What a nanobody needs in order to hold a mixed polar and greasy face of CyaY

The target is CyaY, the bacterial relative of frataxin, a protein linked to iron-sulfur cluster assembly. The site is mostly the face of a beta sheet, and it poses a mixed problem. Tryptophan, isoleucine and alanine offer greasy surface, while arginines, glutamines and exposed backbone groups between them want polar partners. A binder has to cover the first without leaving the second unsatisfied. Structures and outcomes here all come from computation, not experiment, and real binding may differ.

Residues are numbered sequentially along each chain shown.

Target: MEAQEFHAKADELFLAIEQWLETESDDIDFESQEGLLTIILPNTQRLIFSRQTSLGEIWLASPQGAYHFQYQNGAWRTRQDQLLLETLVAIVEAQANIRLDLTHFGK

Starting nanobody: QVQLQESGGGLVQAGGSLRLSCAASGNNGSAIFDGWYRQAPGKEREFVAGIMDDGKAYADSVKGRFTISRDNAKNTVYLQMNSLKPEDTAVYYCAAIFKFDPGEYWGQGTQVTVSS

In silico complex, binder last:
């Protein structure tokens, strides 16, 4: 994937996540800047999305682990076929006991 | 412009220990995430350990044997590897994420070889 296309898809993803989190909970904060999206949970833990352009990857760093997503088959997924959005839902529920409804994502 | 340099690799017998270091120079502040990754011959690069201000994470294969730590005064991240096994043989890379310095920051790698 060329760098310009990667950034366009990453921009789309980050904006959609921000909009989704704002509608799903008042207790989640975030900081957005070029190349990074930081999600701040009520327990003050941070989840960091970072763009790795030369690899064509979006990284998610969390206190539970690090995840490395590539855009394949219309979605961001790890090499083990873990979907980015499902991973985020699981982490947020486990760490903050907040349910995120995937049927609301992108709407 | 940040540069990362690994050191501390080498040849060690199974059951032995090594300590890897990743020194950062020229950065615009402390990293918000530091990670260690490894790549064995014929395999894909895999996550080993990561550290943030609020936690540490480890791959299941190294939990209880490896410890990640950071010395902010020296801008250096360490990986203490104990009870080494032949399957730990790989090139080890460090990586970092910085809040206000966009870019991809990787070291060049250091070889770790564990003989049986």
């Amino acid at each position: 994937m060329e760098a310009q296309e990667f950034h366009a898809k990453a921009d789309e993803l980050f904006l959609a996540i921000e909009q989704w989190l704002e509608t799903e909970s008042d207790d989640i904060d975030f900081e957005s800047q070029e190349g990074l999206l930081t999600i701040i949970l009520p327990n003050t833990q941070r989840l960091i999305f970072s763009r790795q352009t030369s690899l064509g990857e979006i990284w998610l760093a969390s206190p539970q682990g690090a995840y490395h997503f590539q855009y394949q088959n219309g979605a961001w997924r790890t090499r083990q076929d873990q979907l980015l959005l499902e991973t985020l839902v699981a982490i947020v529920e486990a760490q903050a006991n907040i349910r995120l409804d995937l049927t609301h994502f992108g709407k | 412009q940040v540069q990362l340099q690994e050191s501390g690799g080498g040849l060690v017998q199974a059951g032995g220990s090594l300590r890897l270091s990743c020194a950062a120079s020229g950065n615009n502040g402390s990293a918000i995430f530091d990670g260690w990754y490894r790549q064995a011959p014929g395999k894909e690069r895999e996550f080993v350990a990561g550290i943030m201000d609020d936690g540490k994470a480890y791959a299941d294969s190294v939990k209880g044997r490896f410890t990640i730590s950071r010395d902010n005064a020296k801008n250096t991240v360490y990986l203490q590897m104990n009870s080494l096994k032949p399957e730990d043989t790989a090139v080890y890379y460090c990586a970092a994420i910085f809040k206000f310095d966009p870019g991809e920051y990787w070291g060049q790698g250091t070889q770790v070889t564990v003989s049986s």

In the starting model, the binder's I32, F33 and M52 cover the target's I48 and A61, and I97 packs against S50. Framework residues Y37, F47 and W106 gather around W59, H68, A66 and L55. Charged residues work at the edges: E44 pairs with R79, K99 pairs with E31, and E104 hydrogen-bonds to T53 and S54. This design is the first template, and each variant is compared with the best design so far.

The first variant combines F100->Y and E104->W, both in CDR3. It is predicted to bind far more weakly, so the template stays. F100 only grazes the target's Q33, but E104 packs on Q52, T53 and S54 and hydrogen-bonds to the backbone of T53 and S54 and to the S54 side chain. The model finds no reliable pose for the variant. A likely reason is that tryptophan cannot replace the carboxylate's hydrogen bonds, though the two changes are not separated.

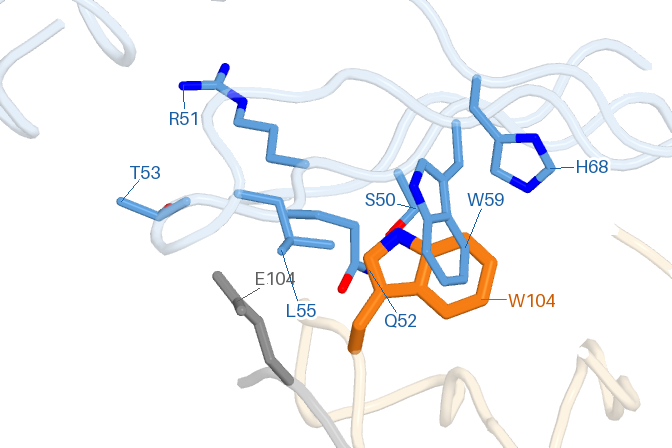
E104->W, with the old side chain gray, the new one orange and target residues including Q52, T53 and W59 blue, the variant being laid onto the template's pose. The close-ups each come from a single predicted structure, whose polar contacts are dashed; the discussion ignores those that don't recur across predictions.

The next variant makes one CDR3 change, F98->Y. It is predicted to bind more tightly and becomes the template. Residue 98 grazes the target's L36 before and after, and the binder's M52 gives up its packing on R46. These contacts do not explain the gain.

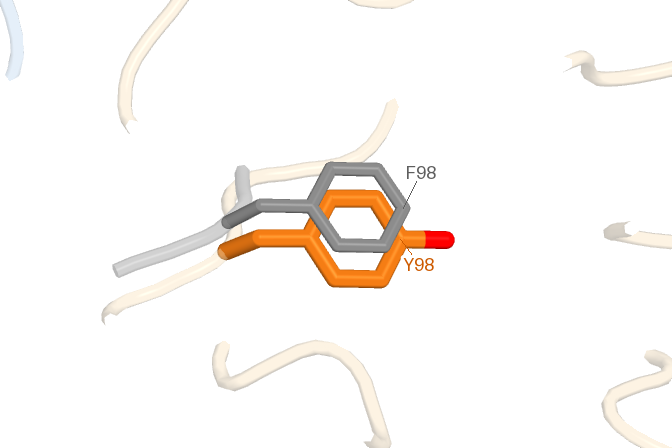
F98->Y in close-up, with no target residue near enough to be drawn.

In CDR2, D54->G is tried alone. Tighter binding is predicted, and G54 is carried forward. The aspartate packs on the target's P63, which glycine merely grazes. Since contact is lost, the benefit may come from removing a charged side chain beside a proline, but the contacts do not prove it.

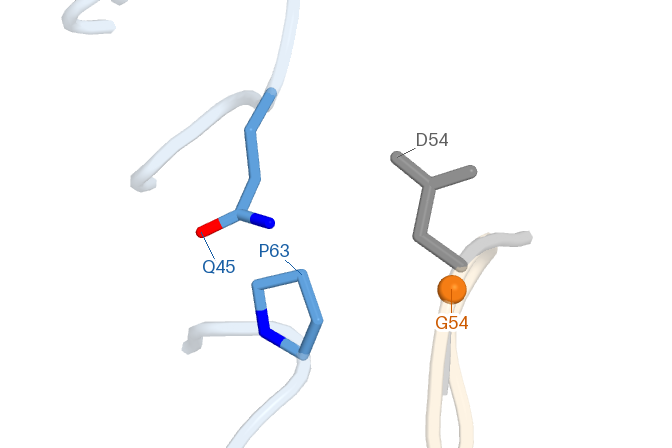
D54->G beside the target's Q45 and P63.

The same position then receives a longer acid, G54->E. This variant is predicted to bind more weakly, and the template keeps its glycine. On paper E54 gains a lot: packing on the target's Q45, R46 and P63, a hydrogen bond to the backbone of R46 and a salt bridge with R46, which the binder's D53 also pairs with. The listed contacts therefore do not explain the loss; perhaps the cost of stripping water from these charges outweighs the new bonds.

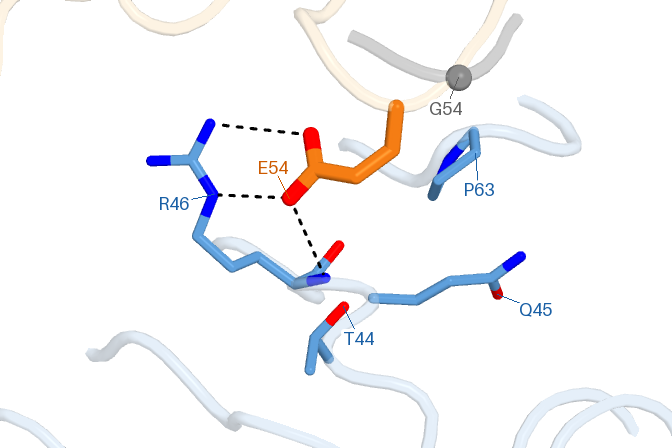
G54->E near the target's T44, Q45, R46 and P63.

A57->S in CDR2 and F100->Y in CDR3 come together. The pair is predicted to bind more tightly, and both are kept. S57 packs on the target's G65 just as A57 does, while Y100 now grazes Q33, where F100 has no steady contact. A hydroxyl may suit these polar surroundings, but neither change can be credited alone.

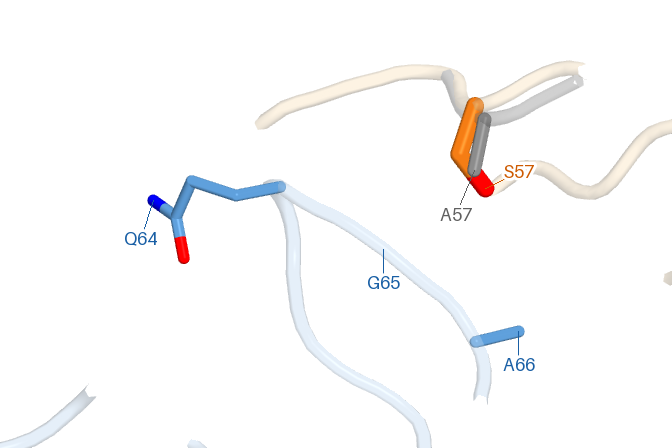
A57->S beside the target's Q64, G65 and A66.

Another pair joins M52->L with E104->M. The predicted binding is far weaker, and the template is unchanged. M52 packs on the target's I48, A61, S62 and P63, and E104 holds its hydrogen bonds to T53 and S54. No dependable pose remains to show what replaces them. Methionine at 104 is uncharged and cannot make those bonds, which is a plausible cause, but the leucine may contribute.

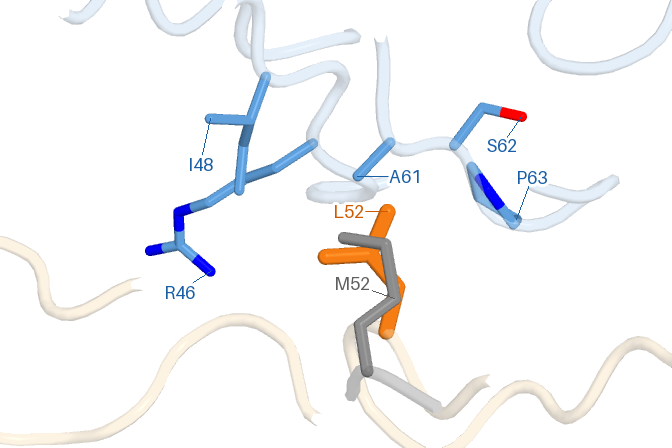
M52->L among the target's R46, I48, A61, S62 and P63.

F33->L is tried with S57->A, which restores the starting residue at 57. Binding is predicted to be far weaker, so F33 and S57 both remain. F33 packs on the target's W59, A61 and A66, and S57 on G65; the variant's pose is too uncertain to read. Leucine lacks the aromatic ring that covers this patch, which may matter, though the change at 57 came along with it.

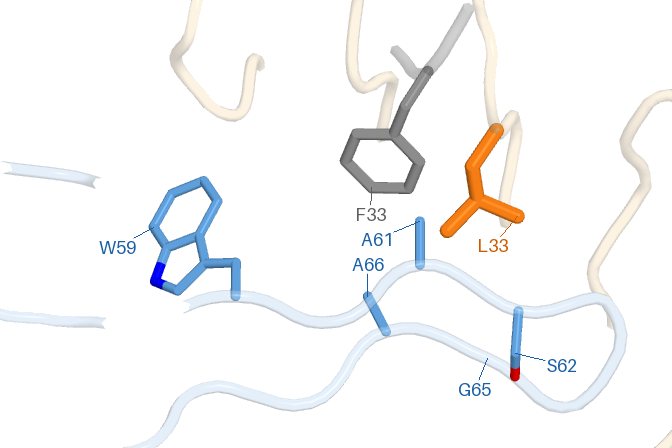
F33->L facing the target's W59, A61, S62, G65 and A66.

F33->M and M52->L alter two neighbouring greasy contacts at once. Again the variant is predicted to bind much more weakly, and the template holds. F33 covers W59, A61 and A66 of the target, M52 covers I48, A61, S62 and P63, and the model cannot place the altered binder with confidence. Both replacements are still greasy, so greasiness alone seems not to be enough; shape probably counts too.

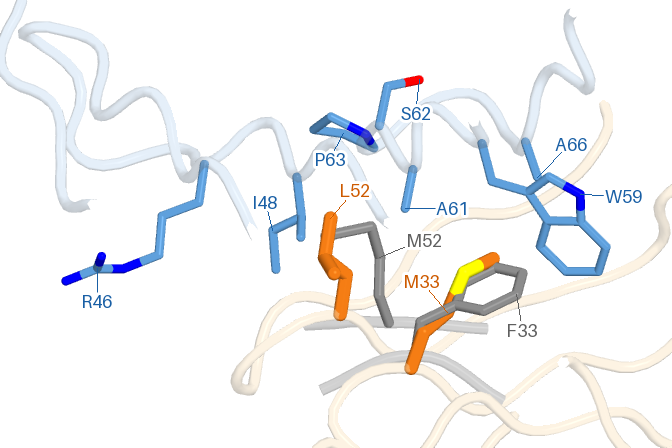
F33->M and M52->L over the target's I48, W59, A61, P63 and A66.

I32->A in CDR1 is paired with K99->I in CDR3. The two together are predicted to bind more tightly, and both pass into the template. I32 packs on the target's I48, which A32 only grazes, while K99 gives up a salt bridge with E31 and I99 packs on I48 instead. Greasy cover of I48 thus moves from one loop to the other, a match of like with like that may outweigh the lost charge pair.

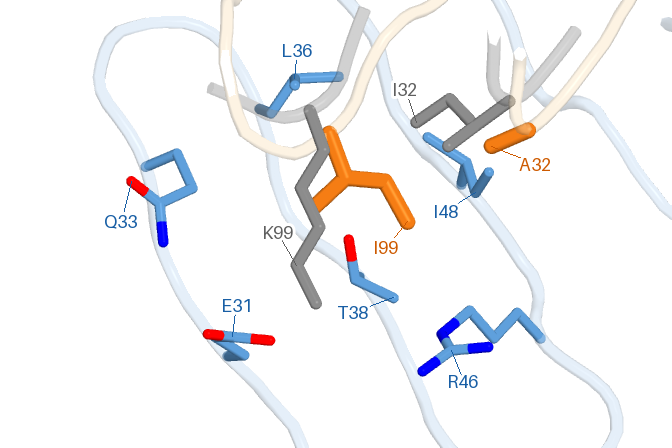
K99->I and I32->A around the target's E31, Q33, L36 and I48.

G55->N is a single change in CDR2. It is predicted to bind about as tightly as the template, which stays as it was. G55 grazes the target's P63, and N55 packs on it. The binder's I99 also gains packing on R46, but M52 loses its packing on P63, so gains and losses may roughly cancel.

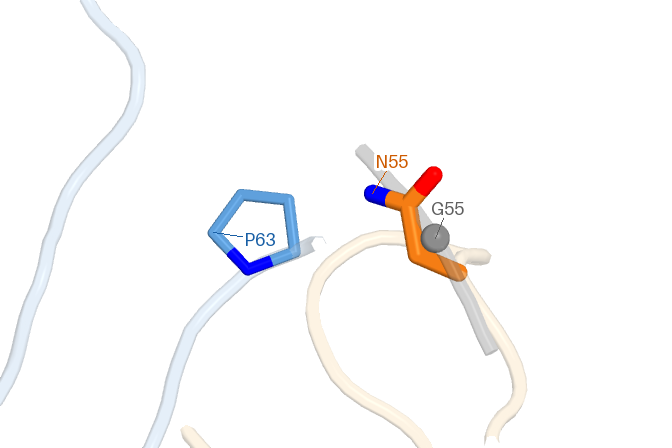
G55->N beside the target's P63.

Position 55 changes again, to tyrosine, in a variant that carries G55->Y and G103->L. Weaker binding is predicted, and both glycines stay. Y55 hydrogen-bonds to the target's Q45 and packs on P63, and the binder's D53 pairs with R46. Elsewhere, L103 loses a slight touch on Q52, R45 loses a backbone hydrogen bond to R79, M52 lets go of P63 and E104 of its packing on S54. Bulk at one or both glycines may push neighbouring contacts aside.

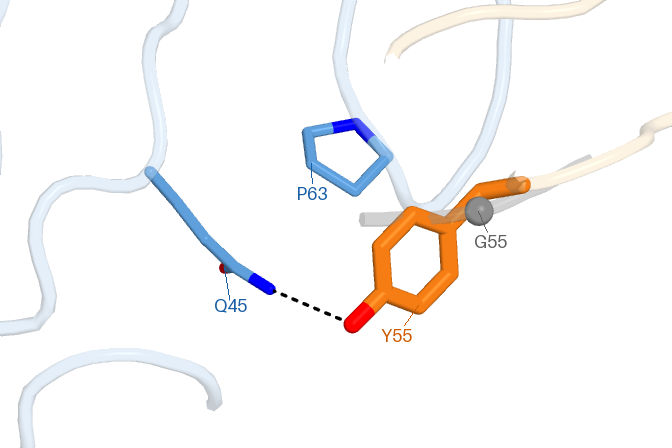
G55->Y near the target's Q45 and P63.

F33->R and Y98->E put opposite charges into CDR1 and CDR3. The variant is predicted to bind far more weakly, leaving the template in place. F33 packs on the target's A61 and A66, Y98 grazes L36, and no trustworthy pose survives the changes. A charged arginine is a poor match for two alanines, a likely part of the problem, although E98 is not ruled out.

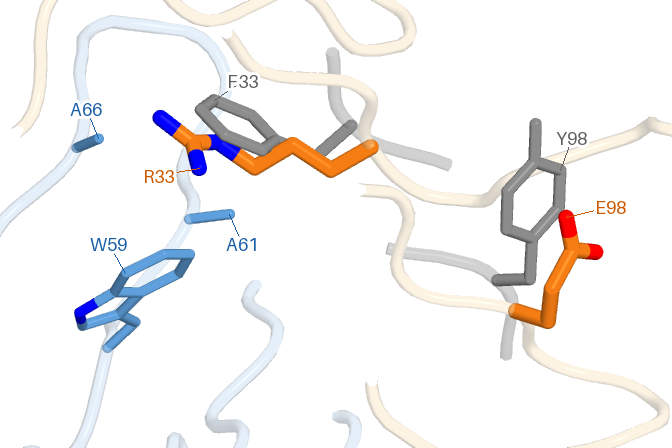
F33->R and Y98->E, with the target's W59, A61 and A66.

M52->V and E104->Y come next. Much weaker binding is predicted, and neither is adopted. Here the pose can be read: V52 keeps M52's packing on the target's A61, S62 and P63, while Y104 packs on Q52 and W59 but loses every hydrogen bond to T53 and S54. D53 gains bonds to R46, yet contacts with A66 and R79 are lost elsewhere. The missing hydrogen bonds are the most visible deficit, though valine's share is unknown.

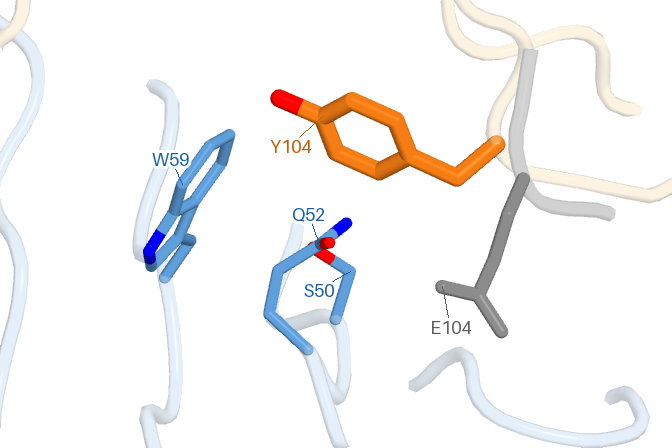
E104->Y near the target's S50, Q52 and W59, the old binder being laid onto the new pose.

F33->L returns, this time with G55->A. Binding is predicted to be far weaker, and the template is retained. F33's packing on the target's A61 and A66 has no readable successor, because the pose is not reliable. Losing the aromatic ring is again a reasonable suspect, with the small change at 55 as a confounder.

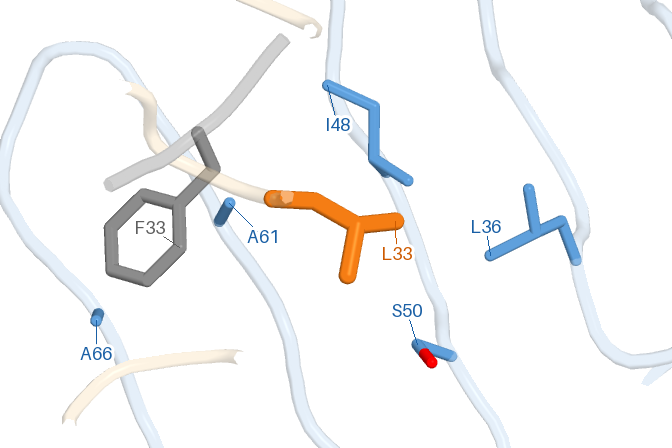
F33->L by the target's L36, I48, S50, A61 and A66.

I97->E stands alone in CDR3. It is predicted to bind far more weakly, and I97 stays. The isoleucine packs on the target's I48 and S50; with glutamate the model reaches no firm pose. Placing a negative charge against an isoleucine is the probable fault, and no second change clouds the result.

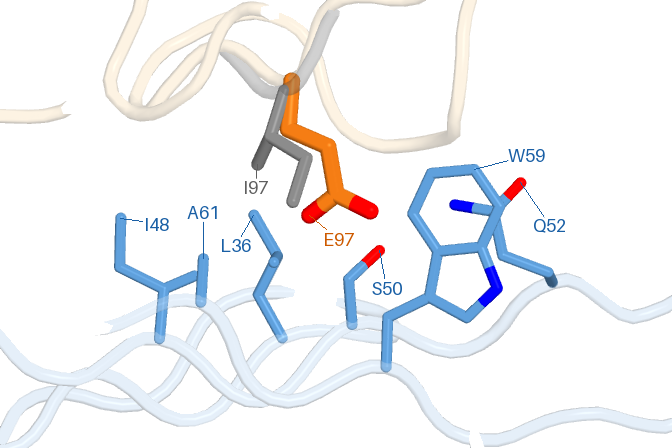
I97->E among the target's L36, I48, S50, W59 and A61, laid onto the template's pose.

K56->T, in CDR2, is also tested singly. Predicted binding is essentially unchanged, and the template keeps K56. Lysine and threonine alike only graze the target's P63, so there is little for the change to gain or lose.

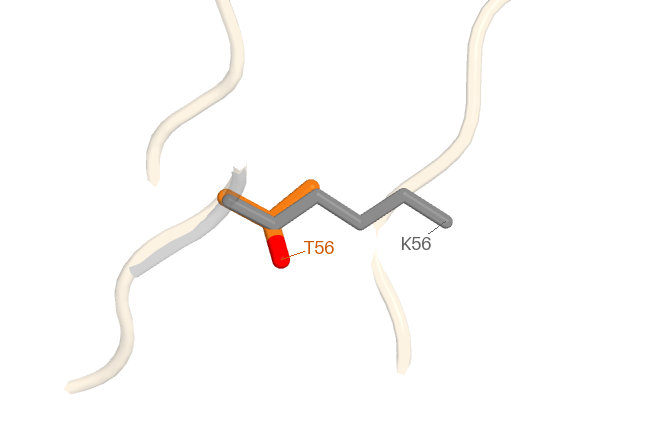
K56->T in close-up, with no target residue near enough to be drawn.

M52->T is combined with E104->F. The variant is predicted to bind far more weakly, and the template stands. M52 packs on the target's A61, S62 and P63, and E104 makes its hydrogen bonds to T53 and S54; the altered binder has no dependable pose. Phenylalanine cannot form those bonds, and threonine offers less greasy surface, so either change could be responsible.

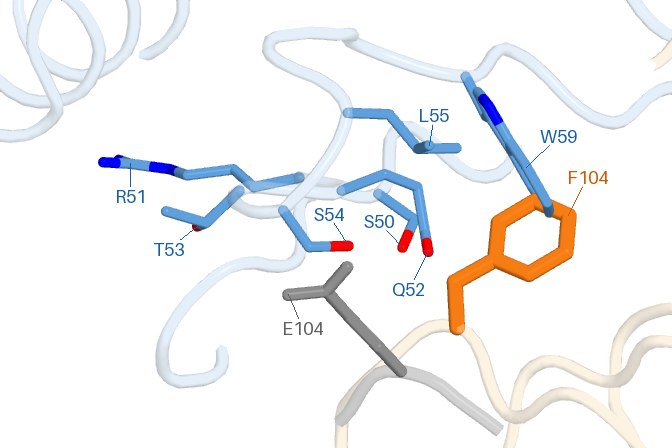
E104->F near the target's Q52, T53, S54 and W59, laid onto the template's pose.

K56->P and I99->Y are made together. Much weaker binding is predicted, and both are left out. P56 loses the light touch on the target's P63, whereas Y99 packs on R46 as well as I48. Other contacts shift: R45 swaps its backbone hydrogen bond to R79 for a salt bridge with E57, M52 leaves P63, and P102 trades L36 for G35. Proline's rigidity may disturb the loop, but the tyrosine could equally be at fault.

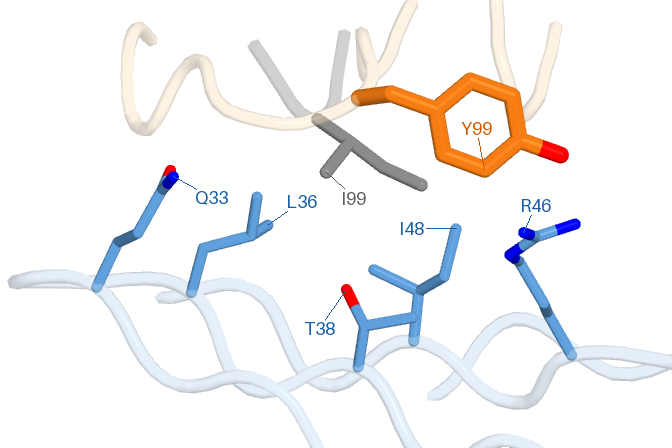
I99->Y around the target's Q33, L36, T38, R46 and I48.

The best design is therefore the template formed by I32->A and K99->I, which also carries F98->Y, D54->G, A57->S and F100->Y. It is predicted to bind far more tightly than the starting nanobody.

Best design: QVQLQESGGGLVQAGGSLRLSCAASGNNGSAAFDGWYRQAPGKEREFVAGIMDGGKSYADSVKGRFTISRDNAKNTVYLQMNSLKPEDTAVYYCAAIYIYDPGEYWGQGTQVTVSS

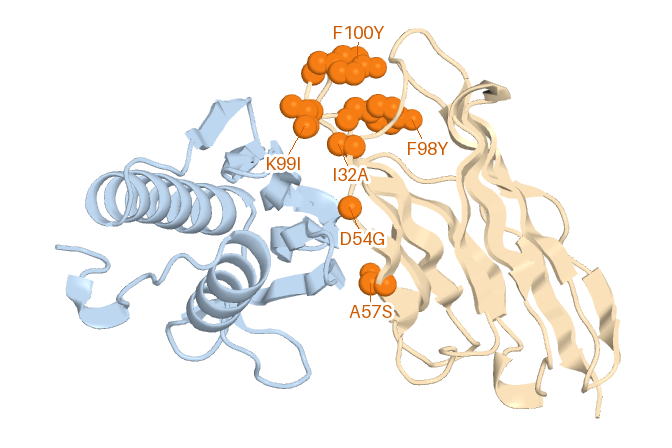
The whole complex, with the target pale blue, the binder pale orange and the side chains that differ from the start shown as orange spheres.

For this target, the predictions favor a greasy centre with polar anchors at its edge. Position 33 favors phenylalanine over A61 and A66: leucine, methionine and arginine all fare far worse, though always with a partner change. Position 97 favors isoleucine against I48 and S50, and glutamate there is the clearest thing to avoid. Isoleucine at 99 also suits I48, but its gain arrived with alanine at 32. Position 104 favors glutamate, which bonds to T53 and S54; tryptophan, methionine, tyrosine and phenylalanine all accompany large losses, again in pairs. Methionine at 52 is best left alone, though its own weight is unproven, because every replacement had a partner.

Near P63, glycine at 54 is preferred to either acid, even when glutamate gains a salt bridge. Position 55 tolerates asparagine, and 56 tolerates threonine; tyrosine at 55 and proline at 56 appear only in weaker pairs. Tyrosine is favored over phenylalanine at 98, while serine at 57 and tyrosine at 100 are supported only together. Y37, F47, A95 and W106 around W59, A66 and H68, and E44 opposite R79, were never varied, so their contacts suggest keeping them without proving their worth. The broader lesson is that an added contact is not always a predicted gain: it has to suit its surroundings without costing the contacts already in place.